Designing a minibinder for glycine cleavage system H protein

The target is the H protein of the glycine cleavage system from Acaryochloris marina. Its binding site spans strands, loops and a helical stretch, mixing hydrophobic side chains with acidic ones.

Target sequence: MSFEYPDNLKYMDSHEYVRLEGDVATVGITAFAIDQLGDIVFIELPEVGDELSQGETMGNIESVKAVEDIYAPINGTVLECNTAIADAPEQLAEDPYNNGWLLKIKVSGPAALDKAMSASDYQAKVEG

Starting binder, a helical protein of 82 residues: SPPPSPEEQARLAREARRELREFYKEAKKVKNEKSFKKLARKVRKLFRQIKEDLRNNPEIMGQLLPLVKDVLREGRRQKALN

In silico complex, binder last:
């Protein structure tokens, strides 16, 4: 019973992870959340160039069991979307943290991840 | 609302298979990103209807899911060819 929680990431209550490198944030969803969703069939992502406000919905993931919104973890502009994963969502579970990223955000203004958690805090919360 | 009877579930599953066969024919006609997205929206709408109507019956959903995936895969293949 172990999911991976890489230490170099920050984690949101809504199960997004964020890898912040300079002013570019790479966003995906955790292995734990993927497991809870089951067979993922549809992923809807924003378009490149869309403006995002922290906390707004920016897409969704649909499985047999559920539809879950994807929330913007930070303010910015969509720089890139992973169309390979959006086109083949069933592959997300194979490698959530490397090939399974969903989008990249060009961060606008000060990069503030006020509501994000460390890997250990996130793990404690979801495994409780 | 009450869950459908086994007979109603069988009827709904047959109807869903029929609709997915029609979407597969549509998938073979996909020419670009726009037509693929239009197909995908229709398939997603049907998928949501099936989940609701069948109350997440896992056996029936397990039989239908491969057909949904086949339609989407064919659409992606046709999009890539054009």
């Amino acid at each position: 019973m172990s999911f991976e929680y890489p230490d170099n990431l920050k984690y949101m209550d809504s199960h997004e992870y964020v890898r912040l490198e300079g002013d570019v944030a790479t966003v995906g969803i955790t292995a734990f959340a993927i497991d809870q969703l089951g067979d993922i069939v549809f992923i809807e992502l924003p378009e490149v160039g869309d403006e995002l406000s922290q906390g707004e919905t920016m897409g969704n993931i649909e499985s047999v069991k559920a539809v879950e919104d994807i929330y913007a973890p930070i303010n910015g502009t969509v720089l890139e979307c992973n169309t390979a994963i959006a086109d083949a969502p069933e592959q997300l579970a194979e490698d959530p943290y490397n090939n399974g990223w969903l989008l990249k955000i060009k961060v606008s203004g000060p990069a503030a991840l006020d509501k994000a958690m460390s890997a250990s805090d996130y793990q404690a919360k979801v495994e409780g | 609302s009450p869950p459908p009877s086994p007979e109603e579930q069988a009827r709904l599953a047959r109807e869903a298979r029929r609709e997915l066969r029609e979407f597969y024919k549509e998938a073979k006609k996909v020419k670009n990103e726009k037509s693929f997205k239009k197909l995908a929206r229709k398939v997603r709408k049907l998928f949501r209807q099936i989940k609701e109507d069948l109350r997440n019956n896992p056996e029936i959903m397990g039989q239908l899911l491969p057909l949904v995936k086949d339609v989407l895969r064919e659409g992606r293949r046709q999009k890539a060819l054009n």

The binder meets the site with its second and third helices. All contacts and effects on binding described here are estimated from modeled structures, and none has been tested experimentally. Each design makes one change to the template, meaning the best design so far, and is compared with it.

1. What does p.Lys51Ser do? In the binder's second helix, Lys51 forms a salt bridge with target Glu62, hydrogen bonds to the backbone of Ser63 and rests against Val64. Predicted binding is weaker. The design has no reliable bound arrangement, perhaps because serine is uncharged and too short to reach those partners.

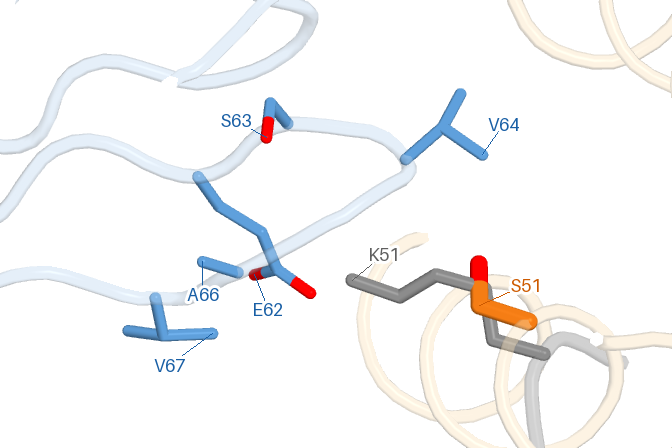
The p.Lys51Ser change beside target Glu62, Ser63 and Val64, with the old side chain gray, the new one orange and target residues blue. Throughout, dashed lines are the polar contacts of just the one model drawn; the text goes by what most predictions agree on, which may be fewer bonds.

2. Can a longer, acidic side chain, p.Lys51Glu, take the lysine's place beside target Glu62, Ser63 and Val64? This design scores below the template and cannot be placed with confidence. A likely cause is that a negative charge now faces the acid that lysine attracted.

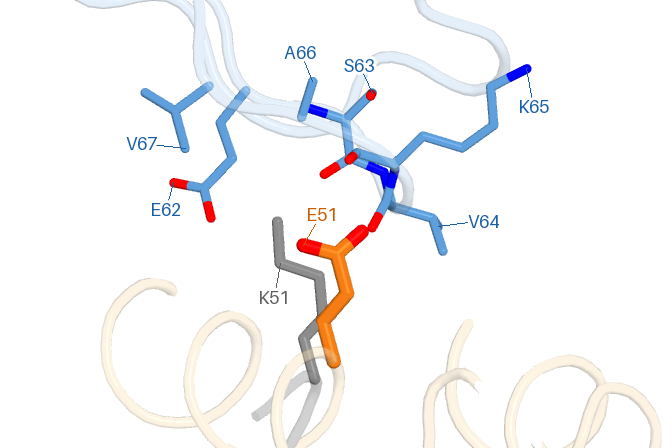
The p.Lys51Glu variant laid onto the template's pose, near target Glu62, Ser63 and Val64.

3. How does the binder respond to p.Arg44Glu? Its Arg44, also in the second helix, lies against target Phe42, pairs with Glu44 and Glu62, and hydrogen bonds to Asn60. The change is predicted to be highly deleterious. No dependable pose emerges, plausibly because the new carboxylate repels both target glutamates.

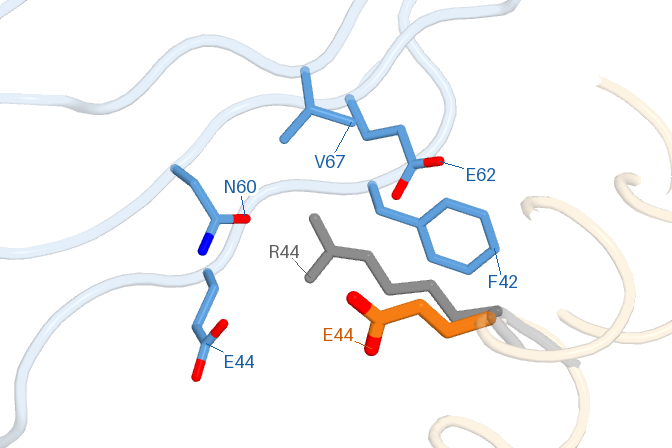
The p.Arg44Glu variant overlaid on the template's pose, with target Phe42, Glu44, Asn60 and Glu62.

4. What if p.Arg44Ser puts a small, neutral residue where arginine bridges the two target glutamates? The design ranks far worse, and its placement is uncertain. Serine adds no repulsion, which suggests that losing arginine's reach and charge is costly in itself.

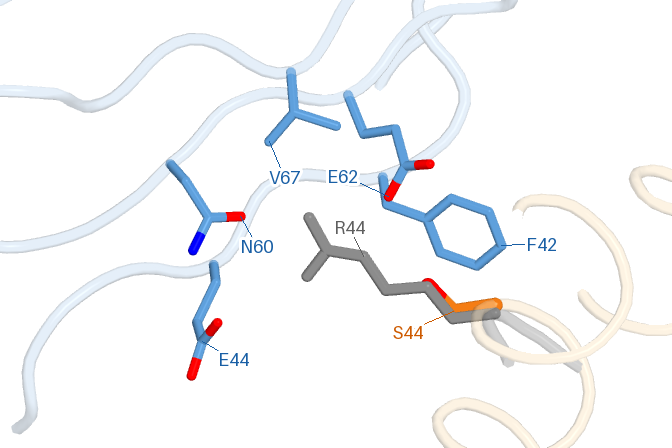
The p.Arg44Ser variant set on the template's pose, facing target Phe42, Glu44 and Glu62.

5. Does p.Arg44Gln suit the arginine's partners, target Phe42, Glu44, Asn60 and Glu62? Predicted binding is weaker, though the drop is smaller than with serine. There is no trustworthy pose to inspect, but a long amide might keep some hydrogen bonding while giving up the salt bridges.

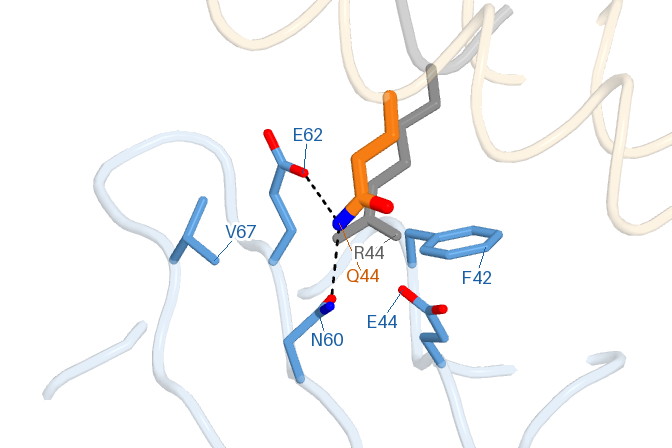
Binder p.Arg44Gln among target Phe42, Glu44, Asn60 and Glu62.

6. What comes of p.Ala40Gln, one helical turn away, where the binder's alanine only grazes target Phe42? Predicted binding is much stronger, and this design becomes the template. Gln40 lies against Phe42 and hydrogen bonds to the backbone of target Ala86, while binder Lys37 gains a salt bridge with target Asp87. Glutamine appears to span a gap that alanine leaves open.

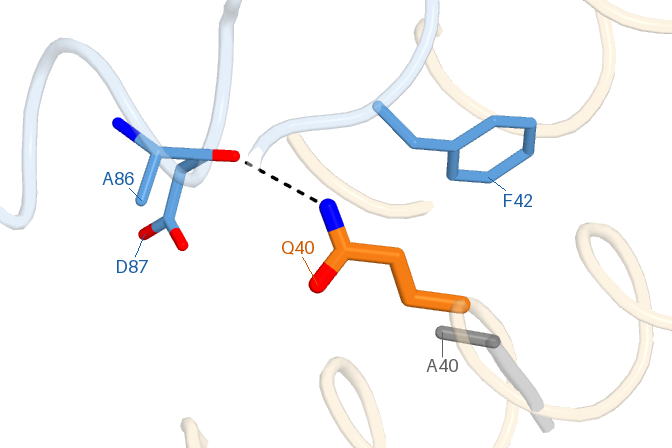
Binder p.Ala40Gln with target Phe42, Ala86 and Asp87.

7. How does p.Gln40Asp compare, given glutamine's contacts with target Phe42 and Ala86? It scores far below the template. Asp40 still touches Phe42 but loses the backbone hydrogen bond, and binder Phe36 and Lys37 both lose contact with target Asp87. Aspartate is probably too short for that bond, and its charge may be unwelcome near Asp87.

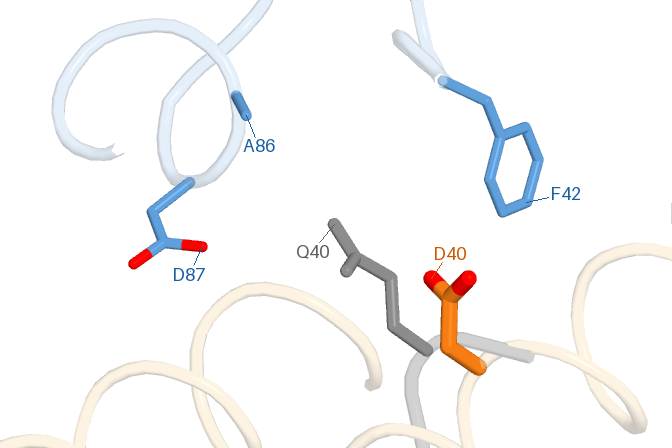
Binder p.Gln40Asp beside target Phe42, Ala86 and Asp87.

8. What happens with p.Lys51Arg, exchanging one base for another where lysine contacts target Glu62, Ser63 and Val64? The change is predicted to be neutral, so the template keeps lysine. Arg51 preserves the Glu62 salt bridge and the Ser63 backbone bond, and bonds to the backbone of Val64 instead of packing there. Either long, positive side chain seems to serve.

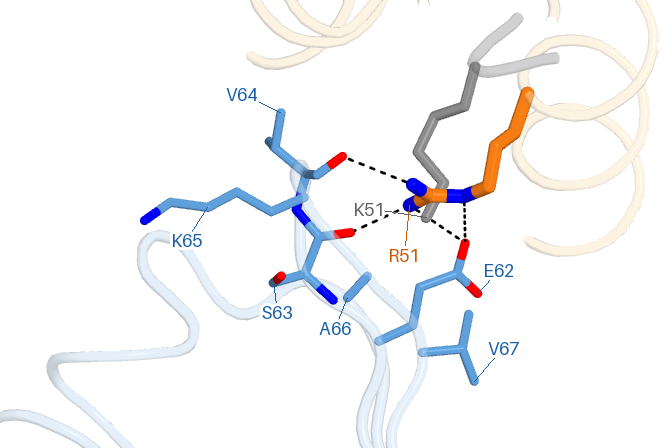
Binder p.Lys51Arg next to target Glu62, Ser63 and Val64.

9. Is p.Arg48Leu a good trade for a second-helix arginine that both leans on target Glu62 and pairs with its charge? It is predicted to be severely damaging, and no convincing complex results. Leucine may crowd the carboxylate while offering it no polar partner.

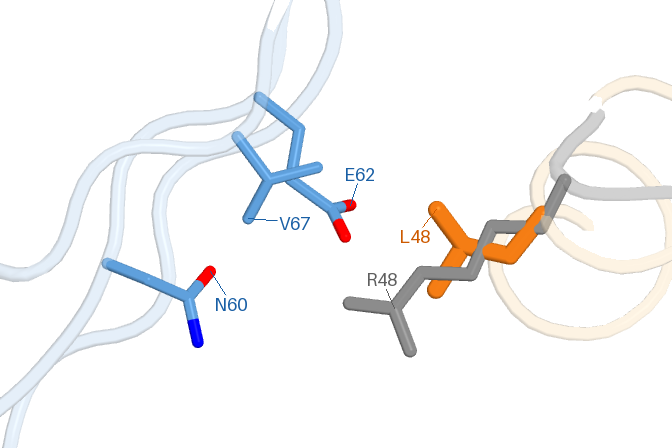
Binder p.Arg48Leu near target Asn60, Glu62 and Val67.

10. Earlier in that helix, binder Phe36 rests on target Asp87, so what does p.Phe36Arg bring? The design ranks far worse. Arg36 keeps the contact and adds a salt bridge to Asp87, but binder Lys37 loses its own, and Gln40 loses its bond to target Ala86. The new charge pair apparently displaces more useful interactions.

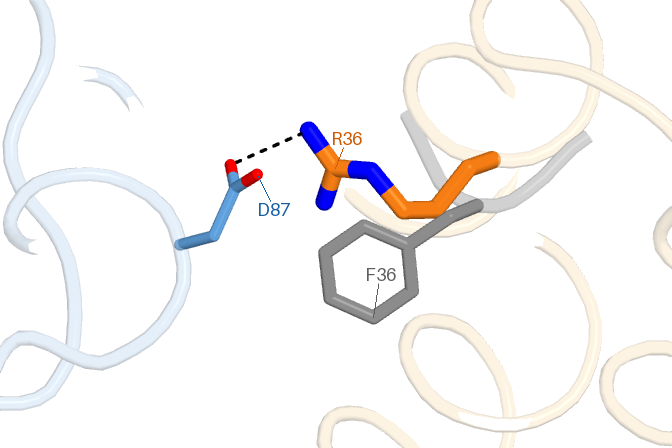
Binder p.Phe36Arg and target Asp87.

11. Can p.Lys51His fill the lysine's role at target Glu62, Ser63 and Val64? Predicted binding is much weaker. His51 makes only a hydrogen bond to the Val64 backbone, and binder Phe47 loses contact with target Val41. Being shorter and mostly uncharged, histidine is probably a poor partner for Glu62 from here.

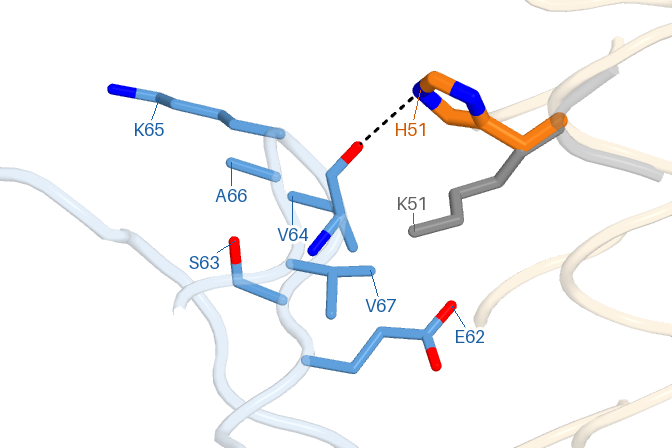
Binder p.Lys51His alongside target Glu62, Ser63 and Val64.

12. What does one added hydroxyl do in p.Phe47Tyr? Binder Phe47 projects from the second helix among target Val41, Phe42, Glu62, Ser63 and Val64. The change is predicted to be deleterious. Tyr47 keeps the first three contacts but loses Ser63 and Val64, and binder Lys51 also comes away from Val64. The hydroxyl may force the ring to shift in a snug site.

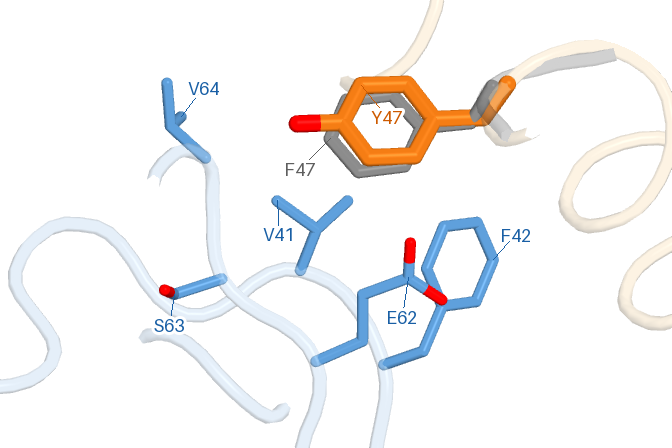
Binder p.Phe47Tyr among target Val41, Phe42, Glu62, Ser63 and Val64.

13. How does p.Arg44Met fare, where arginine both covers target Phe42 and bonds with Glu44, Asn60 and Glu62? It scores far below the template, with no secure placement. Methionine has length and a hydrophobic surface, so the missing ingredient is likely arginine's charged, hydrogen-bonding tip.

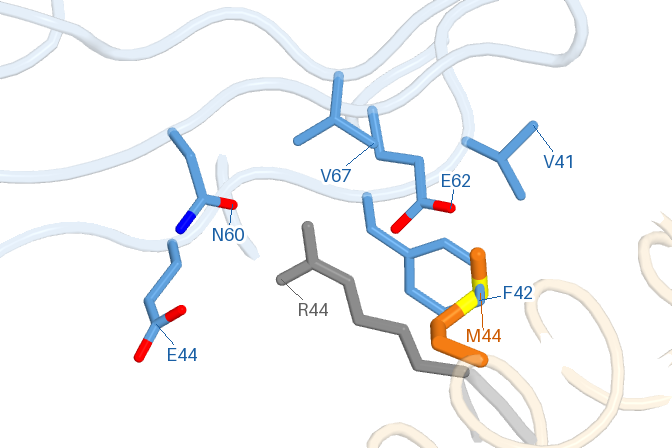
The p.Arg44Met variant superimposed on the template's pose, with target Phe42, Glu44, Asn60 and Glu62.

14. What about a polar ring, p.Arg44His, facing those same four target residues? The design ranks worse. His44 touches target Phe42 and Glu44 and hydrogen bonds to both glutamates, while binder Arg48 picks up a salt bridge with Glu44. These contacts seem to compensate only partly for the two salt bridges and the Asn60 bond of Arg44.

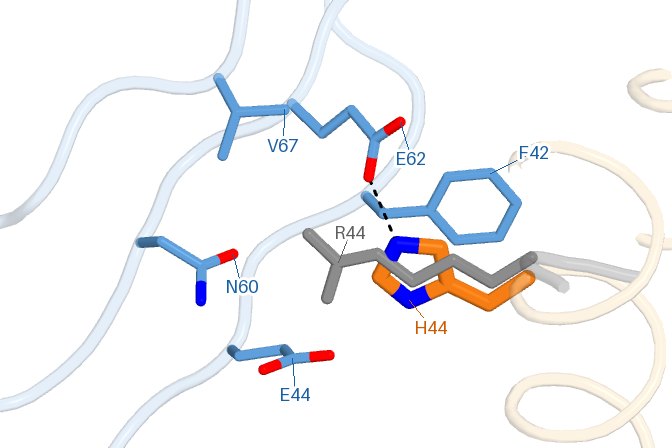
Binder p.Arg44His facing target Phe42, Glu44, Asn60 and Glu62.

15. Does it matter if p.Lys37Gly removes the second-helix side chain that pairs with target Asp87? Predicted binding is weaker. Gly37 makes no lasting contact with the target. The lost salt bridge is the simplest explanation, although glycine may also loosen the helix.

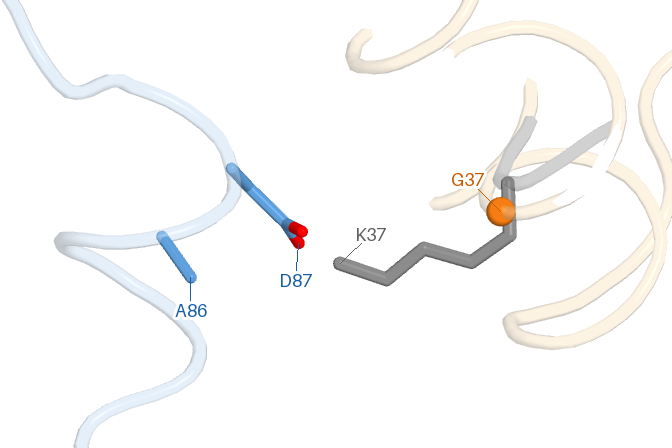
Binder p.Lys37Gly near target Ala86 and Asp87.

16. What follows from p.Glu33Gln, a turn earlier, where the binder's glutamate sits close to target Asp87? The change is predicted to be beneficial and joins Gln40 in the template. Gln33 hydrogen bonds to Asp87, so an amide of similar size probably turns repulsion into attraction. Elsewhere, binder loop residue Asn56 bonds to the backbone of target Val64, Lys51 stops touching Val64, and Leu65 replaces Phe47 against target Val41.

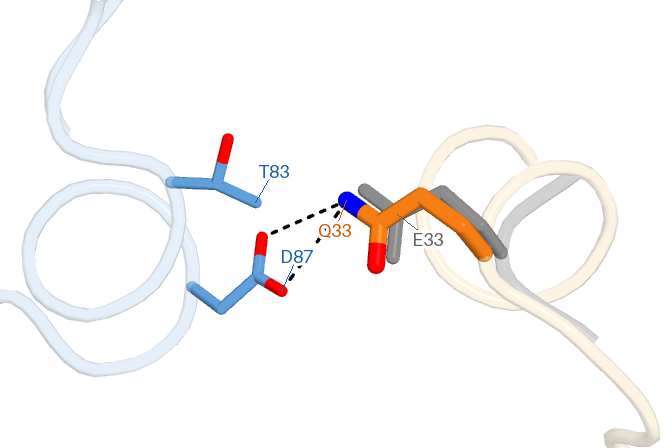
Binder p.Glu33Gln with target Thr83 and Asp87.

17. In the third helix, how does p.Lys79Tyr affect a position that forms another salt bridge with target Asp87? The design scores below the template. Tyr79 lies against Asp87 and hydrogen bonds to it, while binder Leu65 loses target Val41. A neutral contact may be worth less here than a charge pair.

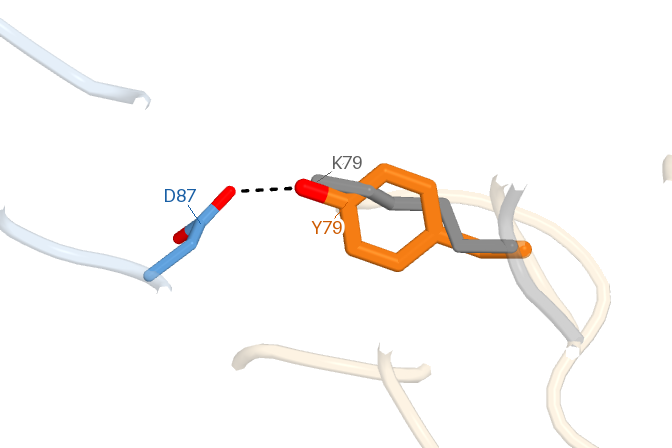
Binder p.Lys79Tyr beside target Asp87.

18. What is the effect of p.Arg48Asn, replacing an arginine that pairs with target Glu62? It is predicted to be tolerated, ranking about level, and the template stays as it is. Asn48 hydrogen bonds to Glu62, although binder Gln40 and Leu72 lose contact with target Phe42, and Phe47 with Glu62. Set beside the leucine result on an earlier template, this suggests that polarity matters more here than charge.

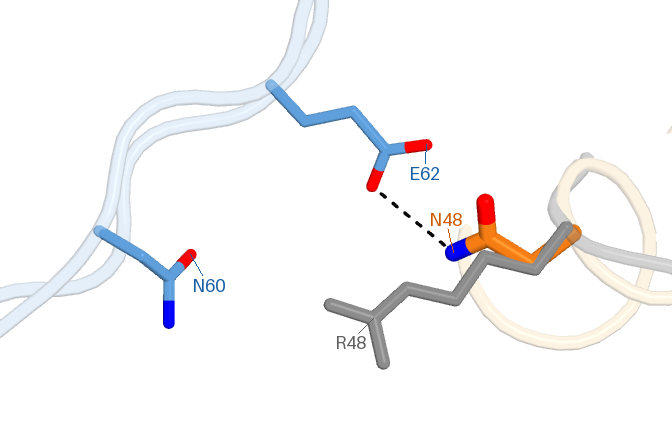
Binder p.Arg48Asn next to target Asn60 and Glu62.

19. How does the same exchange work as p.Arg44Asn, where arginine engages target Phe42, Glu44, Asn60 and Glu62? Predicted binding is much weaker. Asn44 retains only the Phe42 contact, and binder Asn56 and Leu65 lose target contacts too. Asparagine is presumably too short to reach the glutamates from this position.

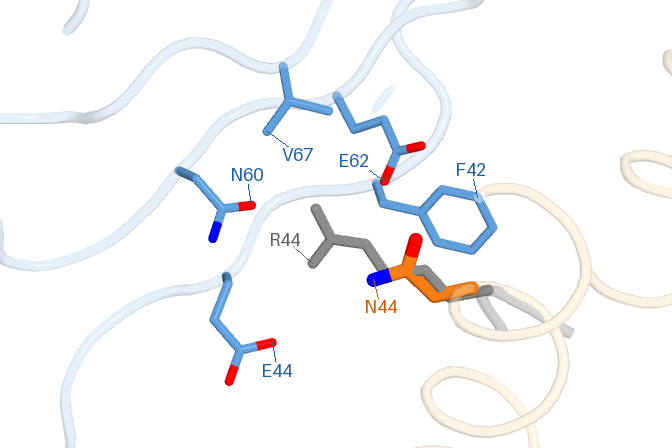
Binder p.Arg44Asn with target Phe42, Glu44, Asn60 and Glu62.

The best design overall is design 16, which carries p.Glu33Gln and p.Ala40Gln and ranks far better than the start.

Its sequence: SPPPSPEEQARLAREARRELREFYKEAKKVKNQKSFKKLQRKVRKLFRQIKEDLRNNPEIMGQLLPLVKDVLREGRRQKALN

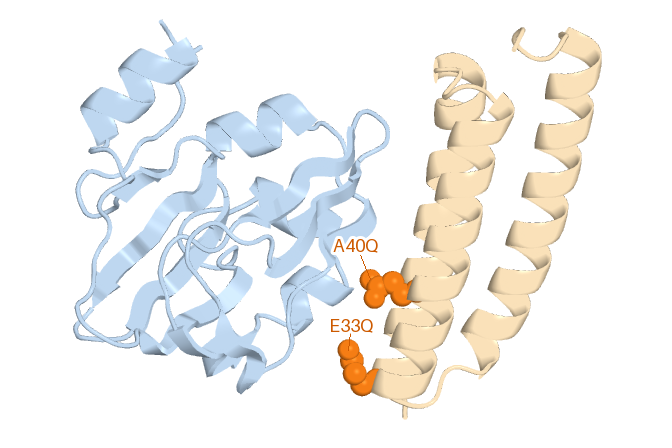
The whole final complex, with the target pale blue, the binder pale orange and the side chains that differ from the start as orange spheres.

The predictions favor a binder whose second helix meets the target's acids with basic or hydrogen-bonding side chains. Arg44, facing target Glu44 and Glu62, outranks every replacement tried, with glutamine and histidine costing least. Binder position 51 favors a long base, lysine or arginine, while position 48 accepts arginine or asparagine as a polar partner for Glu62. Among these polar residues, position 47 prefers phenylalanine to tyrosine against target Phe42 and Val64. Binder Leu65, Leu72 and Arg76 add modeled contacts from the third helix, though no design tests their importance.

Around target Asp87, the predictions favor lysines at binder positions 37 and 79, a neutral amide at 33, and a glutamine at 40 that reaches both target Phe42 and the Ala86 backbone. They argue against acids at 33, 40, 44 and 51, hydrophobic replacements at 44 and 48, and short side chains at 44. They also favor keeping Phe36 over arginine, whose new salt bridge comes with the loss of its neighbors' bonds.